Substitutions in a minibinder against a RelE family toxin

The surface that the binder covered on its target, a RelE family toxin from Chitinophagaceae, consisted mainly of two helices, the loop between them and a neighbouring strand. It offered a hydrophobic patch bordered by glutamates.

Target sequence: MSYQVVFQSEAVIDTQTAFEWYEQQRSGLGYELIEEIEEALERLSRHPQHYSAPNQKYRKLRIKRFPYLIIFEIEDLKVIVIAVRRISQEPIH

Starting binder, 78 residues: MKKFTEEEKKAIEEMTEIAYEELKKMGVNVSEEEVKKVAEEVMEDIVKYMKPSKKRVFTFVIQLFAKEIAEKIAKKKQ

Structure prediction before any mutation:
């Protein structure tokens, strides 16, 4: 069975911000980021519980070539993406 | 020749519909045909820079780029 992947509006904005930043660096680079996010979402749609401990509310997936985390939770048969954050922006205690 | 696959045509239509509805809510006066032209330009970039994706993952791309299309048009109209 596969999970429906849903983006919260803040996660869409996060992704747009990252996309636009990479496009300013080099044409096409933002599209490469989106492609890698898309590939990660496909993995999440199949095996979302593979990432982090089951009793945590929020789970994290690292993007392969880019320093970004997809932050998500699982509700029933949905994967809810709540943020897409650059690794250096992740708070520490 | 700018020929889209059937899946790409469907994606263009979906991006157009979502972006048009968003622009209507924003009070921006634009035709659906004008929105579709911008959506076709975005699809050309997607095809140029991204590998073809399966139908299922296109939903994410559609949502993301529909918002980009709407914002691009809204900036032009101001």
């Amino acid at each position: 069975m596969s999970y429906q992947v849903v983006f919260q509006s803040e996660a869409v904005i996060d992704t747009q911000t990252a996309f636009e930043w990479y496009e300013q660096q080099r044409s096409g680079l933002g599209y490469e980021l989106i492609e890698e996010i898309e590939e990660a979402l496909e993995r999440l749609s199949r095996h979302p519980q593979h990432y982090s401990a089951p009793n945590q509310k929020y789970r994290k997936l690292r993007i392969k070539r880019f320093p970004y985390l997809i932050i998500f939770e699982i509700e029933d048969l949905k994967v809810i993406v709540i943020a897409v954050r650059r690794i250096s922006q992740e708070p520490i205690h | 020749m700018k020929k889209f696959t059937e899946e790409e045509k469907k994606a263009i239509e979906e991006m157009t519909e979502i972006a048009y509805e968003e622009l209507k809510k924003m009070g921006v006066n634009v035709s659906e045909e004008e929105v579709k032209k911008v959506a076709e330009e975005v699809m050309e970039d997607i095809v140029k820079y991204m590998k073809p994706s399966k139908k299922r993952v296109f939903t994410f791309v559609i949502q993301l780029f529909a918002k980009e299309i709407a914002e691009k048009i809204a900036k032009k109209k101001q």

All structures and outcomes here were computed, from predictions assessed at the interface, and none was measured. Each design was made from the best so far, the incumbent, and compared with it. Substitutions were always in the binder.

The first design changed aspartate 45 to glutamate, tyrosine 49 to phenylalanine and methionine 50 to phenylalanine. All three original residues touched the target's Tyr31, with Tyr49 also covering Ser27 and Gly28, and Met50 reaching Ile34 and Glu35. The set was predicted to destabilize the complex severely. No reliable binding arrangement emerged, so the cause could not be traced.

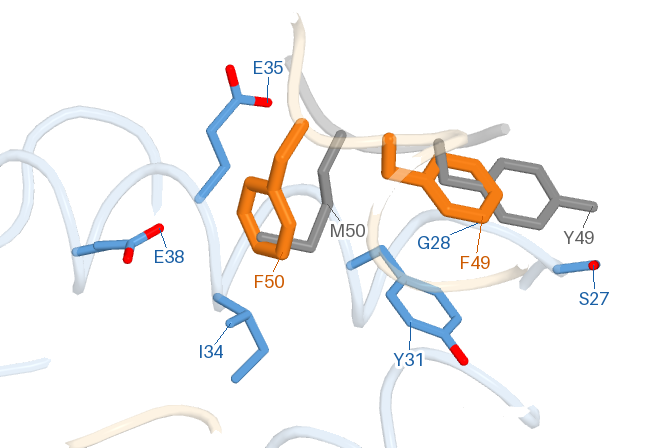
Tyrosine 49 and methionine 50 to phenylalanine near target Tyr31 and Glu35, with old side chains gray, new ones orange and target residues blue. Only one of the repeated predictions is pictured each time, with dashes for its possible hydrogen bonds; a bond that most other predictions lack is treated as absent in the text.

Next came aspartate 45 to tryptophan, arginine 56 to isoleucine and phenylalanine 60 to methionine. Binder Asp45 lay against target Tyr31, Arg56 had no consistent partner, and Phe60 sat among the target's Phe7, Thr15, Ile34, Ile37 and Leu41. Strong destabilization was predicted. Again the binder could not be placed with confidence, and no single substitution could be blamed.

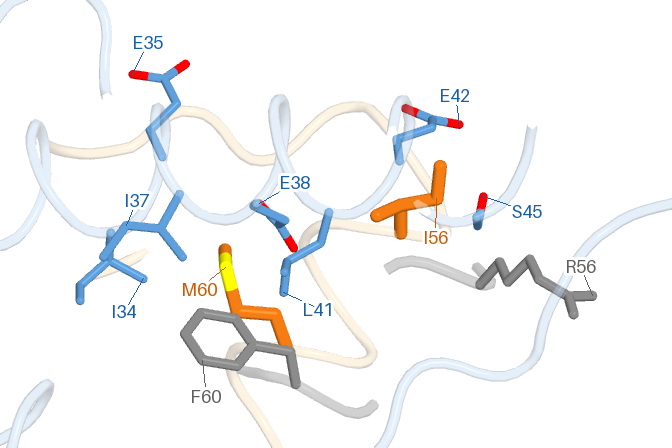
Arginine 56 to isoleucine and phenylalanine 60 to methionine, overlaid on the earlier pose near target Ile34, Glu38 and Leu41.

Valine 57 to arginine altered a binder loop residue that only grazed the target's Glu38. This was predicted to stabilize the complex, and the design became the incumbent. The arginine formed a salt bridge with Glu38, which probably outweighed the loss of a hydrogen bond from binder Glu68 to target Gln16.

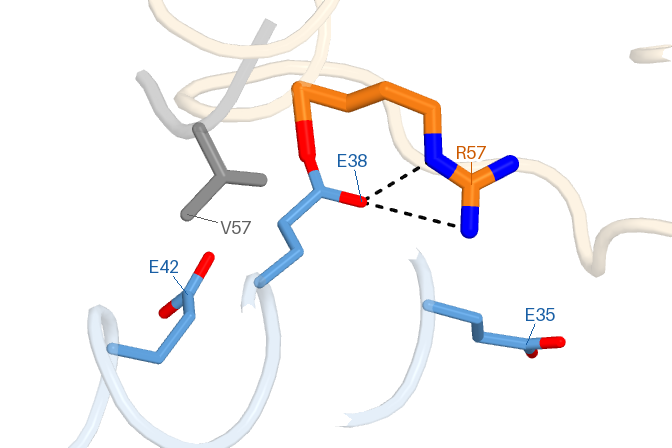
Valine 57 to arginine beside target Glu35, Glu38 and Glu42.

With Arg57 in place, the next design combined arginine 56 to asparagine, leucine 64 to valine and lysine 67 to leucine. Arg56 had brushed target Glu38, while in the binder's third helix Leu64 met the target's Thr15, Gln16 and Ile34, and Lys67 met Val12. The trio was predicted to stabilize the complex and was carried forward. Asn56 had no lasting contact, but Val64 lay on the target's Val12, Thr15 and Gln16, and Leu67 on Ile13 and Gln16. Binder Phe60 and Gln63 also gained Val12, suggesting a better seating of the whole helix.

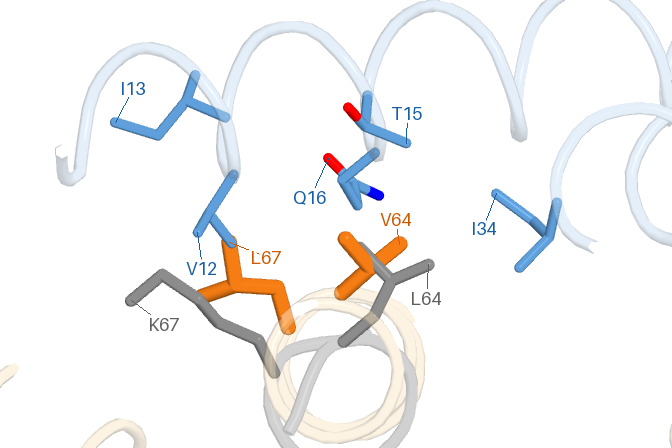
Leucine 64 to valine and lysine 67 to leucine against target Val12, Ile13 and Gln16.

Aspartate 45 to leucine was then joined by phenylalanine 58 to leucine and phenylalanine 65 to alanine. On the target, the aspartate hydrogen-bonded to Tyr31, the first ring covered Val5, Glu38, Leu41 and Glu42, and the second covered Phe19, Tyr31 and Ile34. The complex was predicted to be far less stable. Leu45 still touched Tyr31 but could not hydrogen-bond, Leu58 hardly reached the target, and Ala65 lost contact. Giving up both rings probably left too much hydrophobic surface uncovered.

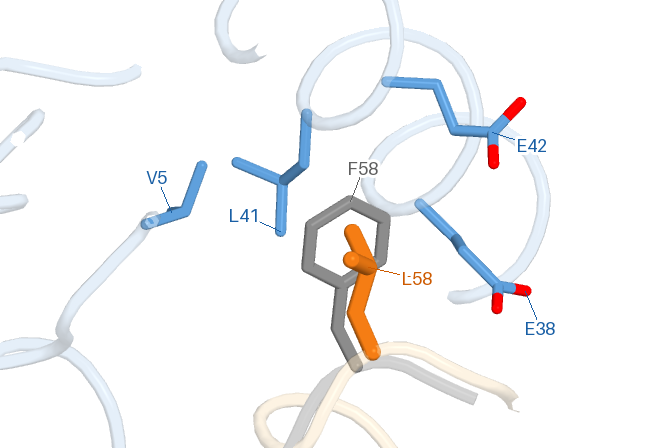
Phenylalanine 58 to leucine near target Val5, Glu38, Leu41 and Glu42.

Another design made phenylalanine 58 to alanine, valine 64 to phenylalanine and phenylalanine 65 to tyrosine, affecting the same two rings and the valine on target Val12, Thr15 and Gln16. Predicted stability was essentially unchanged, and the incumbent stayed. Ala58 lost contact, Tyr65 kept its predecessor's partners, and Phe64 left target Val12 while gaining Phe19 and Ile34. The added ring may have compensated for the missing one.

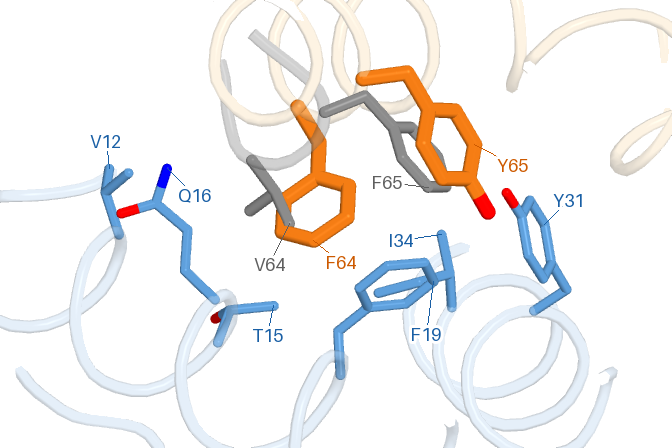
Valine 64 to phenylalanine and phenylalanine 65 to tyrosine near target Gln16, Phe19, Tyr31 and Ile34.

Methionine 26 to arginine was paired with methionine 50 to glutamine. Met26, in the binder's first helix, had no regular target contact, whereas Met50 rested on the target's Tyr31, Ile34 and Glu35. The pair was predicted to stabilize the complex greatly, making this the new incumbent. Gln50 hydrogen-bonded to the backbone of Tyr31, and binder Phe58 gained a backbone hydrogen bond with target Glu38. Arg26 remained off the interface, so the amide anchoring the loop was the likelier cause, although the two substitutions were not separated.

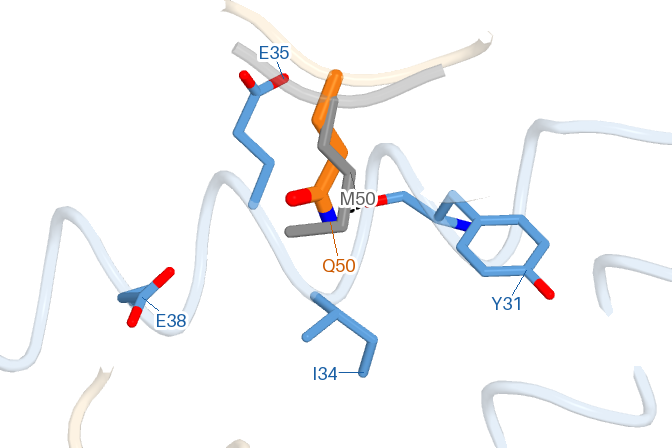
Methionine 50 to glutamine beside target Tyr31, Ile34 and Glu35.

In the third helix, glutamate 68 to methionine came with lysine 75 to proline. Glu68, once more hydrogen-bonded to target Gln16, also touched Phe19 and the similarly charged Glu20, which Lys75 just skimmed. A large destabilization was predicted. Met68 lay on target Phe19 and Tyr31 without the hydrogen bond, and binder Phe65 lost Phe19. Proline, which made no sustained contact, may also have disturbed the helix.

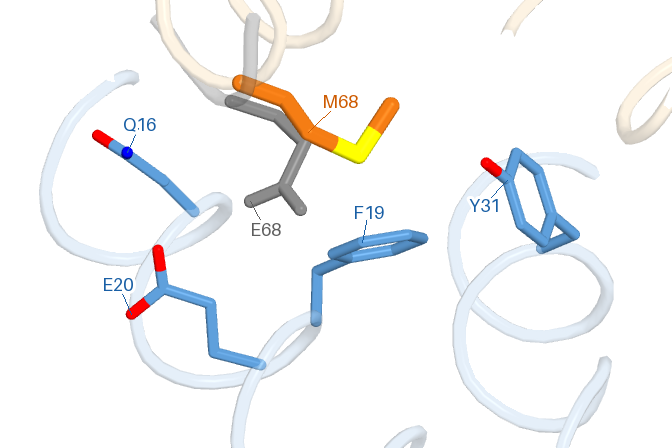
Glutamate 68 to methionine among target Gln16, Phe19, Glu20 and Tyr31.

The following design made arginine 57 to asparagine, phenylalanine 58 to tyrosine and leucine 67 to alanine. These positions had supplied the salt bridge to target Glu38, the ring beside Leu41, and the cover over Val12, Ile13 and Gln16. Together the substitutions were predicted to destabilize the complex sharply. Asn57 and Ala67 kept only glancing contacts, Tyr58 had no persistent one, and the binder's hydrogen bonds to Tyr31 disappeared. The spread of losses suggested that the binder had shifted.

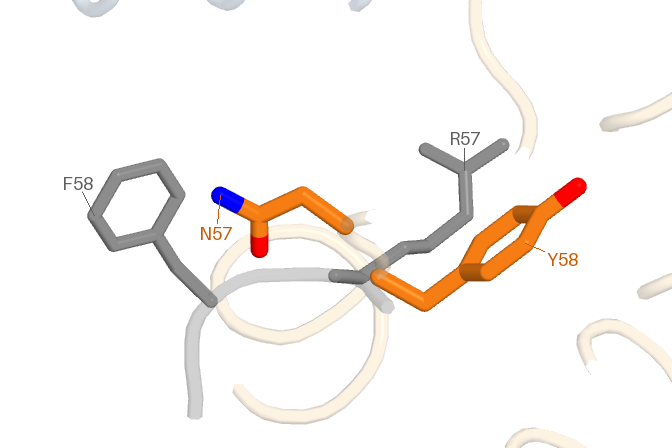
Arginine 57 to asparagine and phenylalanine 58 to tyrosine, with the old binder laid onto the new pose and no target residue near enough to draw.

Lysine 51 to tyrosine, glutamate 68 to histidine and glutamate 71 to arginine followed. Binder Lys51 had a backbone hydrogen bond with target Glu35 and a salt bridge with Glu39; Glu68 bonded to target Gln16, which Glu71 only brushed. The prediction was a much less stable complex. Tyr51 hydrogen-bonded to target Glu38, while His68 and Arg71 both engaged Glu20. These gains apparently could not repay the lost bonds to Glu35, Glu39, Gln16 and Tyr31.

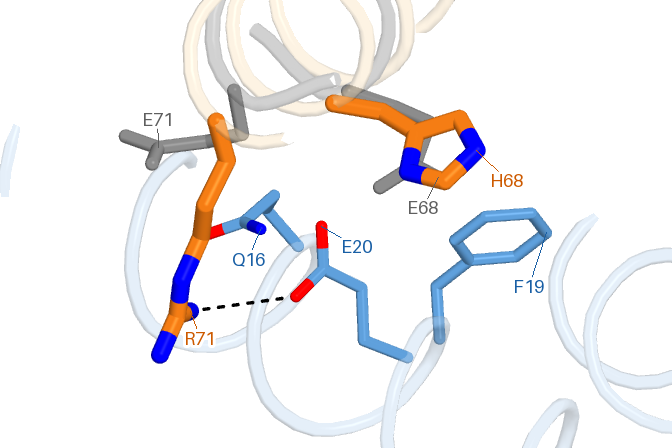
Glutamate 68 to histidine and glutamate 71 to arginine near target Gln16, Phe19 and Glu20.

Glutamine 63 to histidine accompanied glutamate 68 to arginine and lysine 75 to alanine. Binder Gln63 lay on target Phe7 and Val12, and the other two residues flanked target Glu20, with Glu68 bonded to Gln16. This design was predicted to destabilize the complex. His63 kept the same partners and Ala75 had none, while Arg68 formed a salt bridge with Glu20 and a hydrogen bond with Tyr31. Losing the Gln16 bond, and binder Phe65's contact with Phe19, may have cost more than the charge pairing returned.

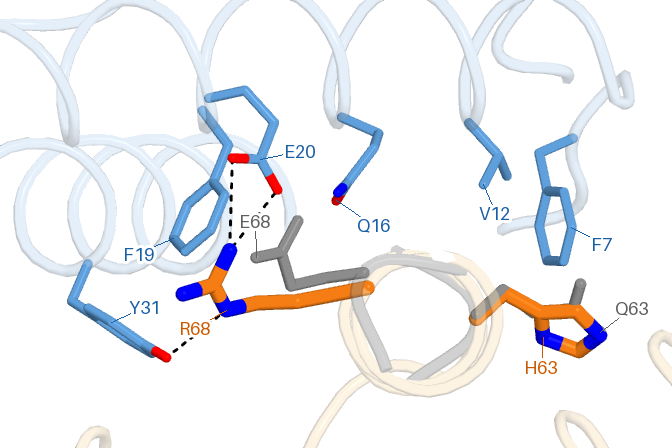
Glutamine 63 to histidine and glutamate 68 to arginine near target Phe7, Val12, Glu20 and Tyr31.

Tyrosine 49 to arginine replaced the binder ring lying over the target's Ser27, Gly28 and Tyr31. On its own it was predicted to destabilize the complex considerably. Arg49 hydrogen-bonded to Ser27 and still touched Tyr31, but it left Gly28, and binder Asp45 and Gln50 lost contacts. A flat ring probably suited the shallow surface at the glycine better than a flexible, charged chain.

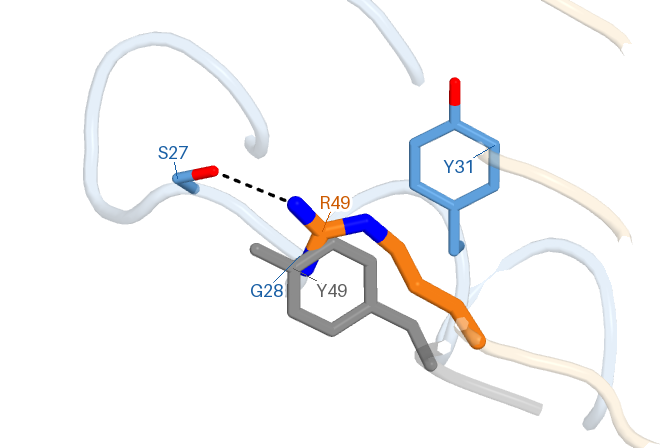
Tyrosine 49 to arginine over target Ser27, Gly28 and Tyr31.

Isoleucine 46 to methionine concerned another residue of the binder's second helix that leaned on target Tyr31. The complex was predicted to lose stability. Methionine kept that contact, but the hydrogen bonds from binder Asp45 and Phe58 were lost. The branched isoleucine may have held the helix in place more firmly.

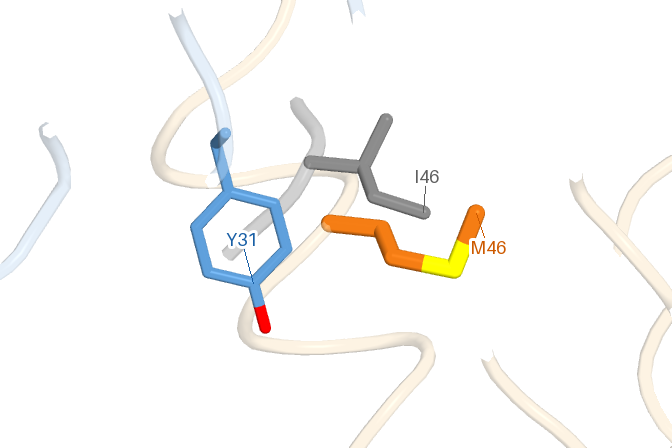
Isoleucine 46 to methionine beside target Tyr31.

Phenylalanine 58 to leucine returned, this time with phenylalanine 60 to isoleucine. Binder Phe58 spanned target Val5, Glu38, Leu41, Glu42 and Ser45, and Phe60 nestled among Phe7, Ala11, Val12, Thr15, Ile37 and Leu41. The pair was predicted to destabilize the complex. Leu58 retained only Glu38 and Leu41, and Ile60 moved to the target's Val5, Val6 and Phe7. The smaller side chains seemed unable to fill the space between strand and helices.

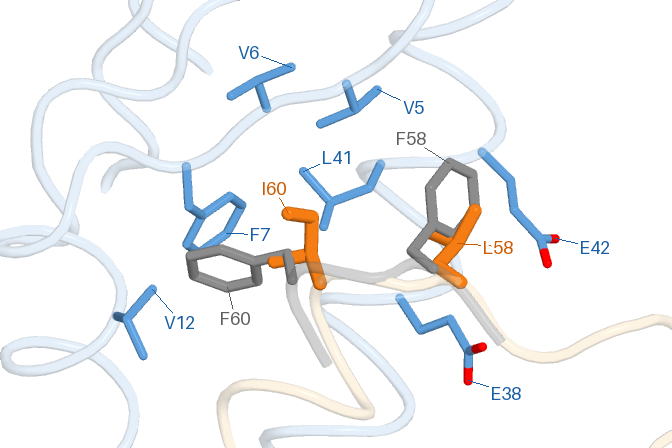
Phenylalanine 58 to leucine and phenylalanine 60 to isoleucine near target Val5, Phe7, Glu38 and Leu41.

Valine 64 to leucine restored the starting residue at the position facing target Val12, Thr15 and Gln16. Predicted stability fell steeply. Leucine lost Val12, and binder Asp45 and Gln50 lost their distant hydrogen bonds to Tyr31. Its shape may have nudged the binder out of register, though bulk alone was a doubtful explanation, since phenylalanine had been tolerated here alongside other substitutions.

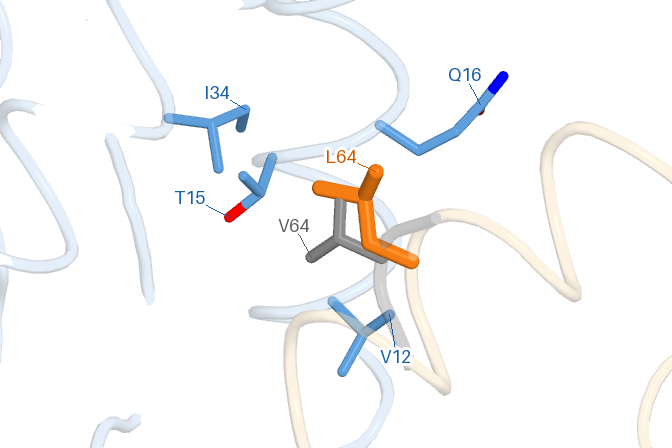
Valine 64 to leucine near target Val12, Thr15, Gln16 and Ile34.

Lysine 51 to leucine and leucine 67 to methionine altered the binder's link to target Glu35 and Glu39 and its cover over Val12, Ile13 and Gln16. They were predicted to destabilize the complex heavily. Leu51 touched Ile34 and Glu35 but made neither polar bond, Met67 kept only Gln16, and binder Asp45 and Ile46 parted from Tyr31. Both the lost charge and the thinner packing could have contributed.

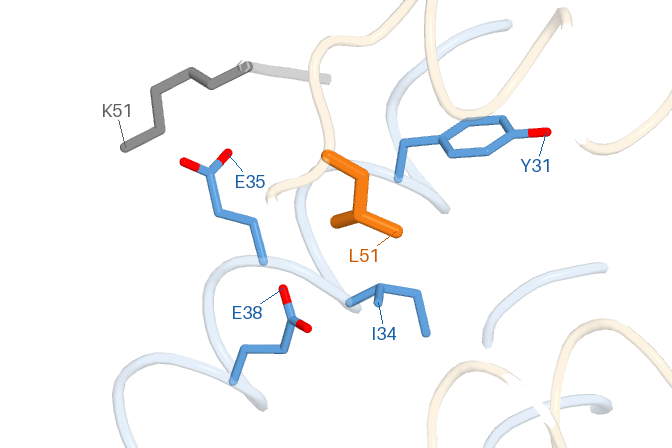
Lysine 51 to leucine near target Ile34, Glu35 and Glu38, with the old binder laid onto the new pose.

Aspartate 45 to asparagine removed the charge from a binder residue hydrogen-bonded to target Tyr31. No appreciable change in stability was predicted, and the incumbent was retained. Asparagine preserved both the bond and the packing, implying that the charge itself mattered little.

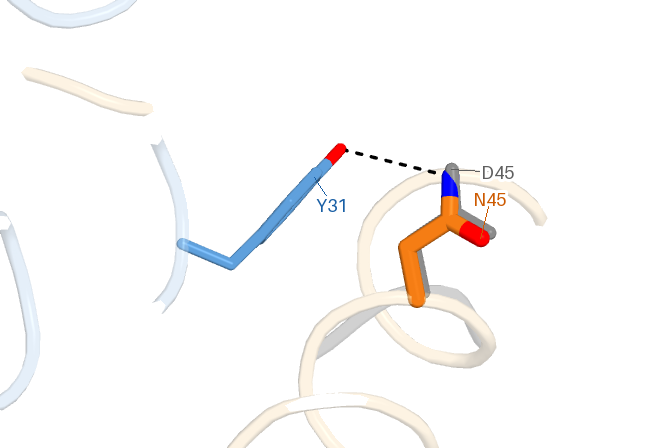
Aspartate 45 to asparagine beside target Tyr31.

Glutamine 50 to serine shortened the binder side chain that touched target Glu35 and bonded to the backbone of Tyr31. This was predicted to destabilize the complex substantially. Serine kept only Glu35, and binder Asp45 lost its own bond to Tyr31. Polarity was apparently insufficient without glutamine's reach.

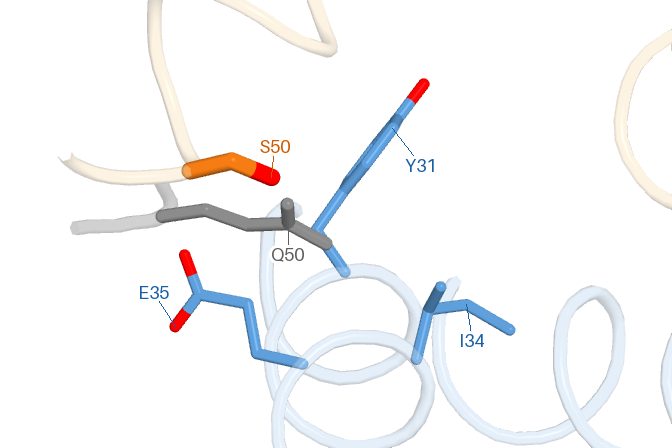
Glutamine 50 to serine near target Tyr31, Ile34 and Glu35.

Glutamate 68 to phenylalanine replaced the binder residue that bonded to target Gln16 and lay against Phe19 and Glu20. The substitution was predicted to destabilize the complex. The ring touched Phe19 and Glu20, but the hydrogen bond was gone and binder Leu67 lost target Val12. Like the other replacements here, it suggested that the Gln16 bond was worth more to this incumbent than relief from charge repulsion.

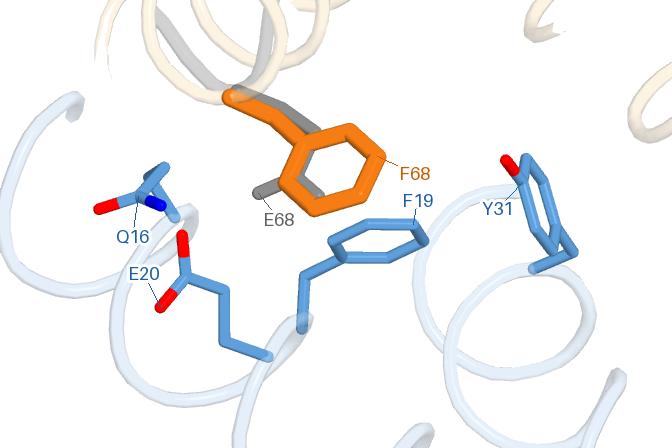
Glutamate 68 to phenylalanine among target Gln16, Phe19, Glu20 and Tyr31.

The best design overall was the one that introduced Arg26 and Gln50 while inheriting Asn56, Arg57, Val64 and Leu67. It had a confidently modelled interface and was predicted to form a far more stable complex than the starting binder.

Final binder: MKKFTEEEKKAIEEMTEIAYEELKKRGVNVSEEEVKKVAEEVMEDIVKYQKPSKKNRFTFVIQVFALEIAEKIAKKKQ

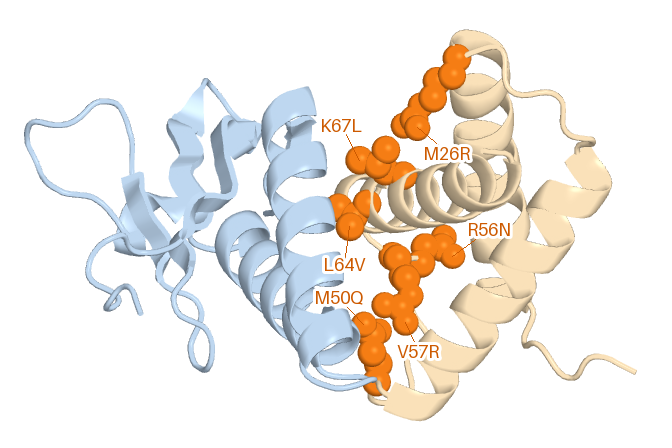
The final complex, with the target pale blue, the binder pale orange and the side chains that differ from the start as orange spheres.

The predictions favored a hydrophobic centre held by well-placed polar bonds. Binder Phe58, Phe60 and Phe65 covered the target's nonpolar patch, although their individual importance was not isolated and Phe58 could be spared in one combination. Valine was preferred to leucine at binder position 64, with Leu67 alongside. Around target Tyr31, the favored binder residues were aspartate or asparagine at 45, isoleucine at 46, tyrosine at 49 and glutamine at 50. At the rim, the models favored binder Arg57 for target Glu38, Lys51 for Glu35 and Glu39, and Glu68 for Gln16. They argued against shrinking several aromatic side chains at once, shortening Gln50, or trading established polar bonds for extra hydrophobic contact or a salt bridge to target Glu20.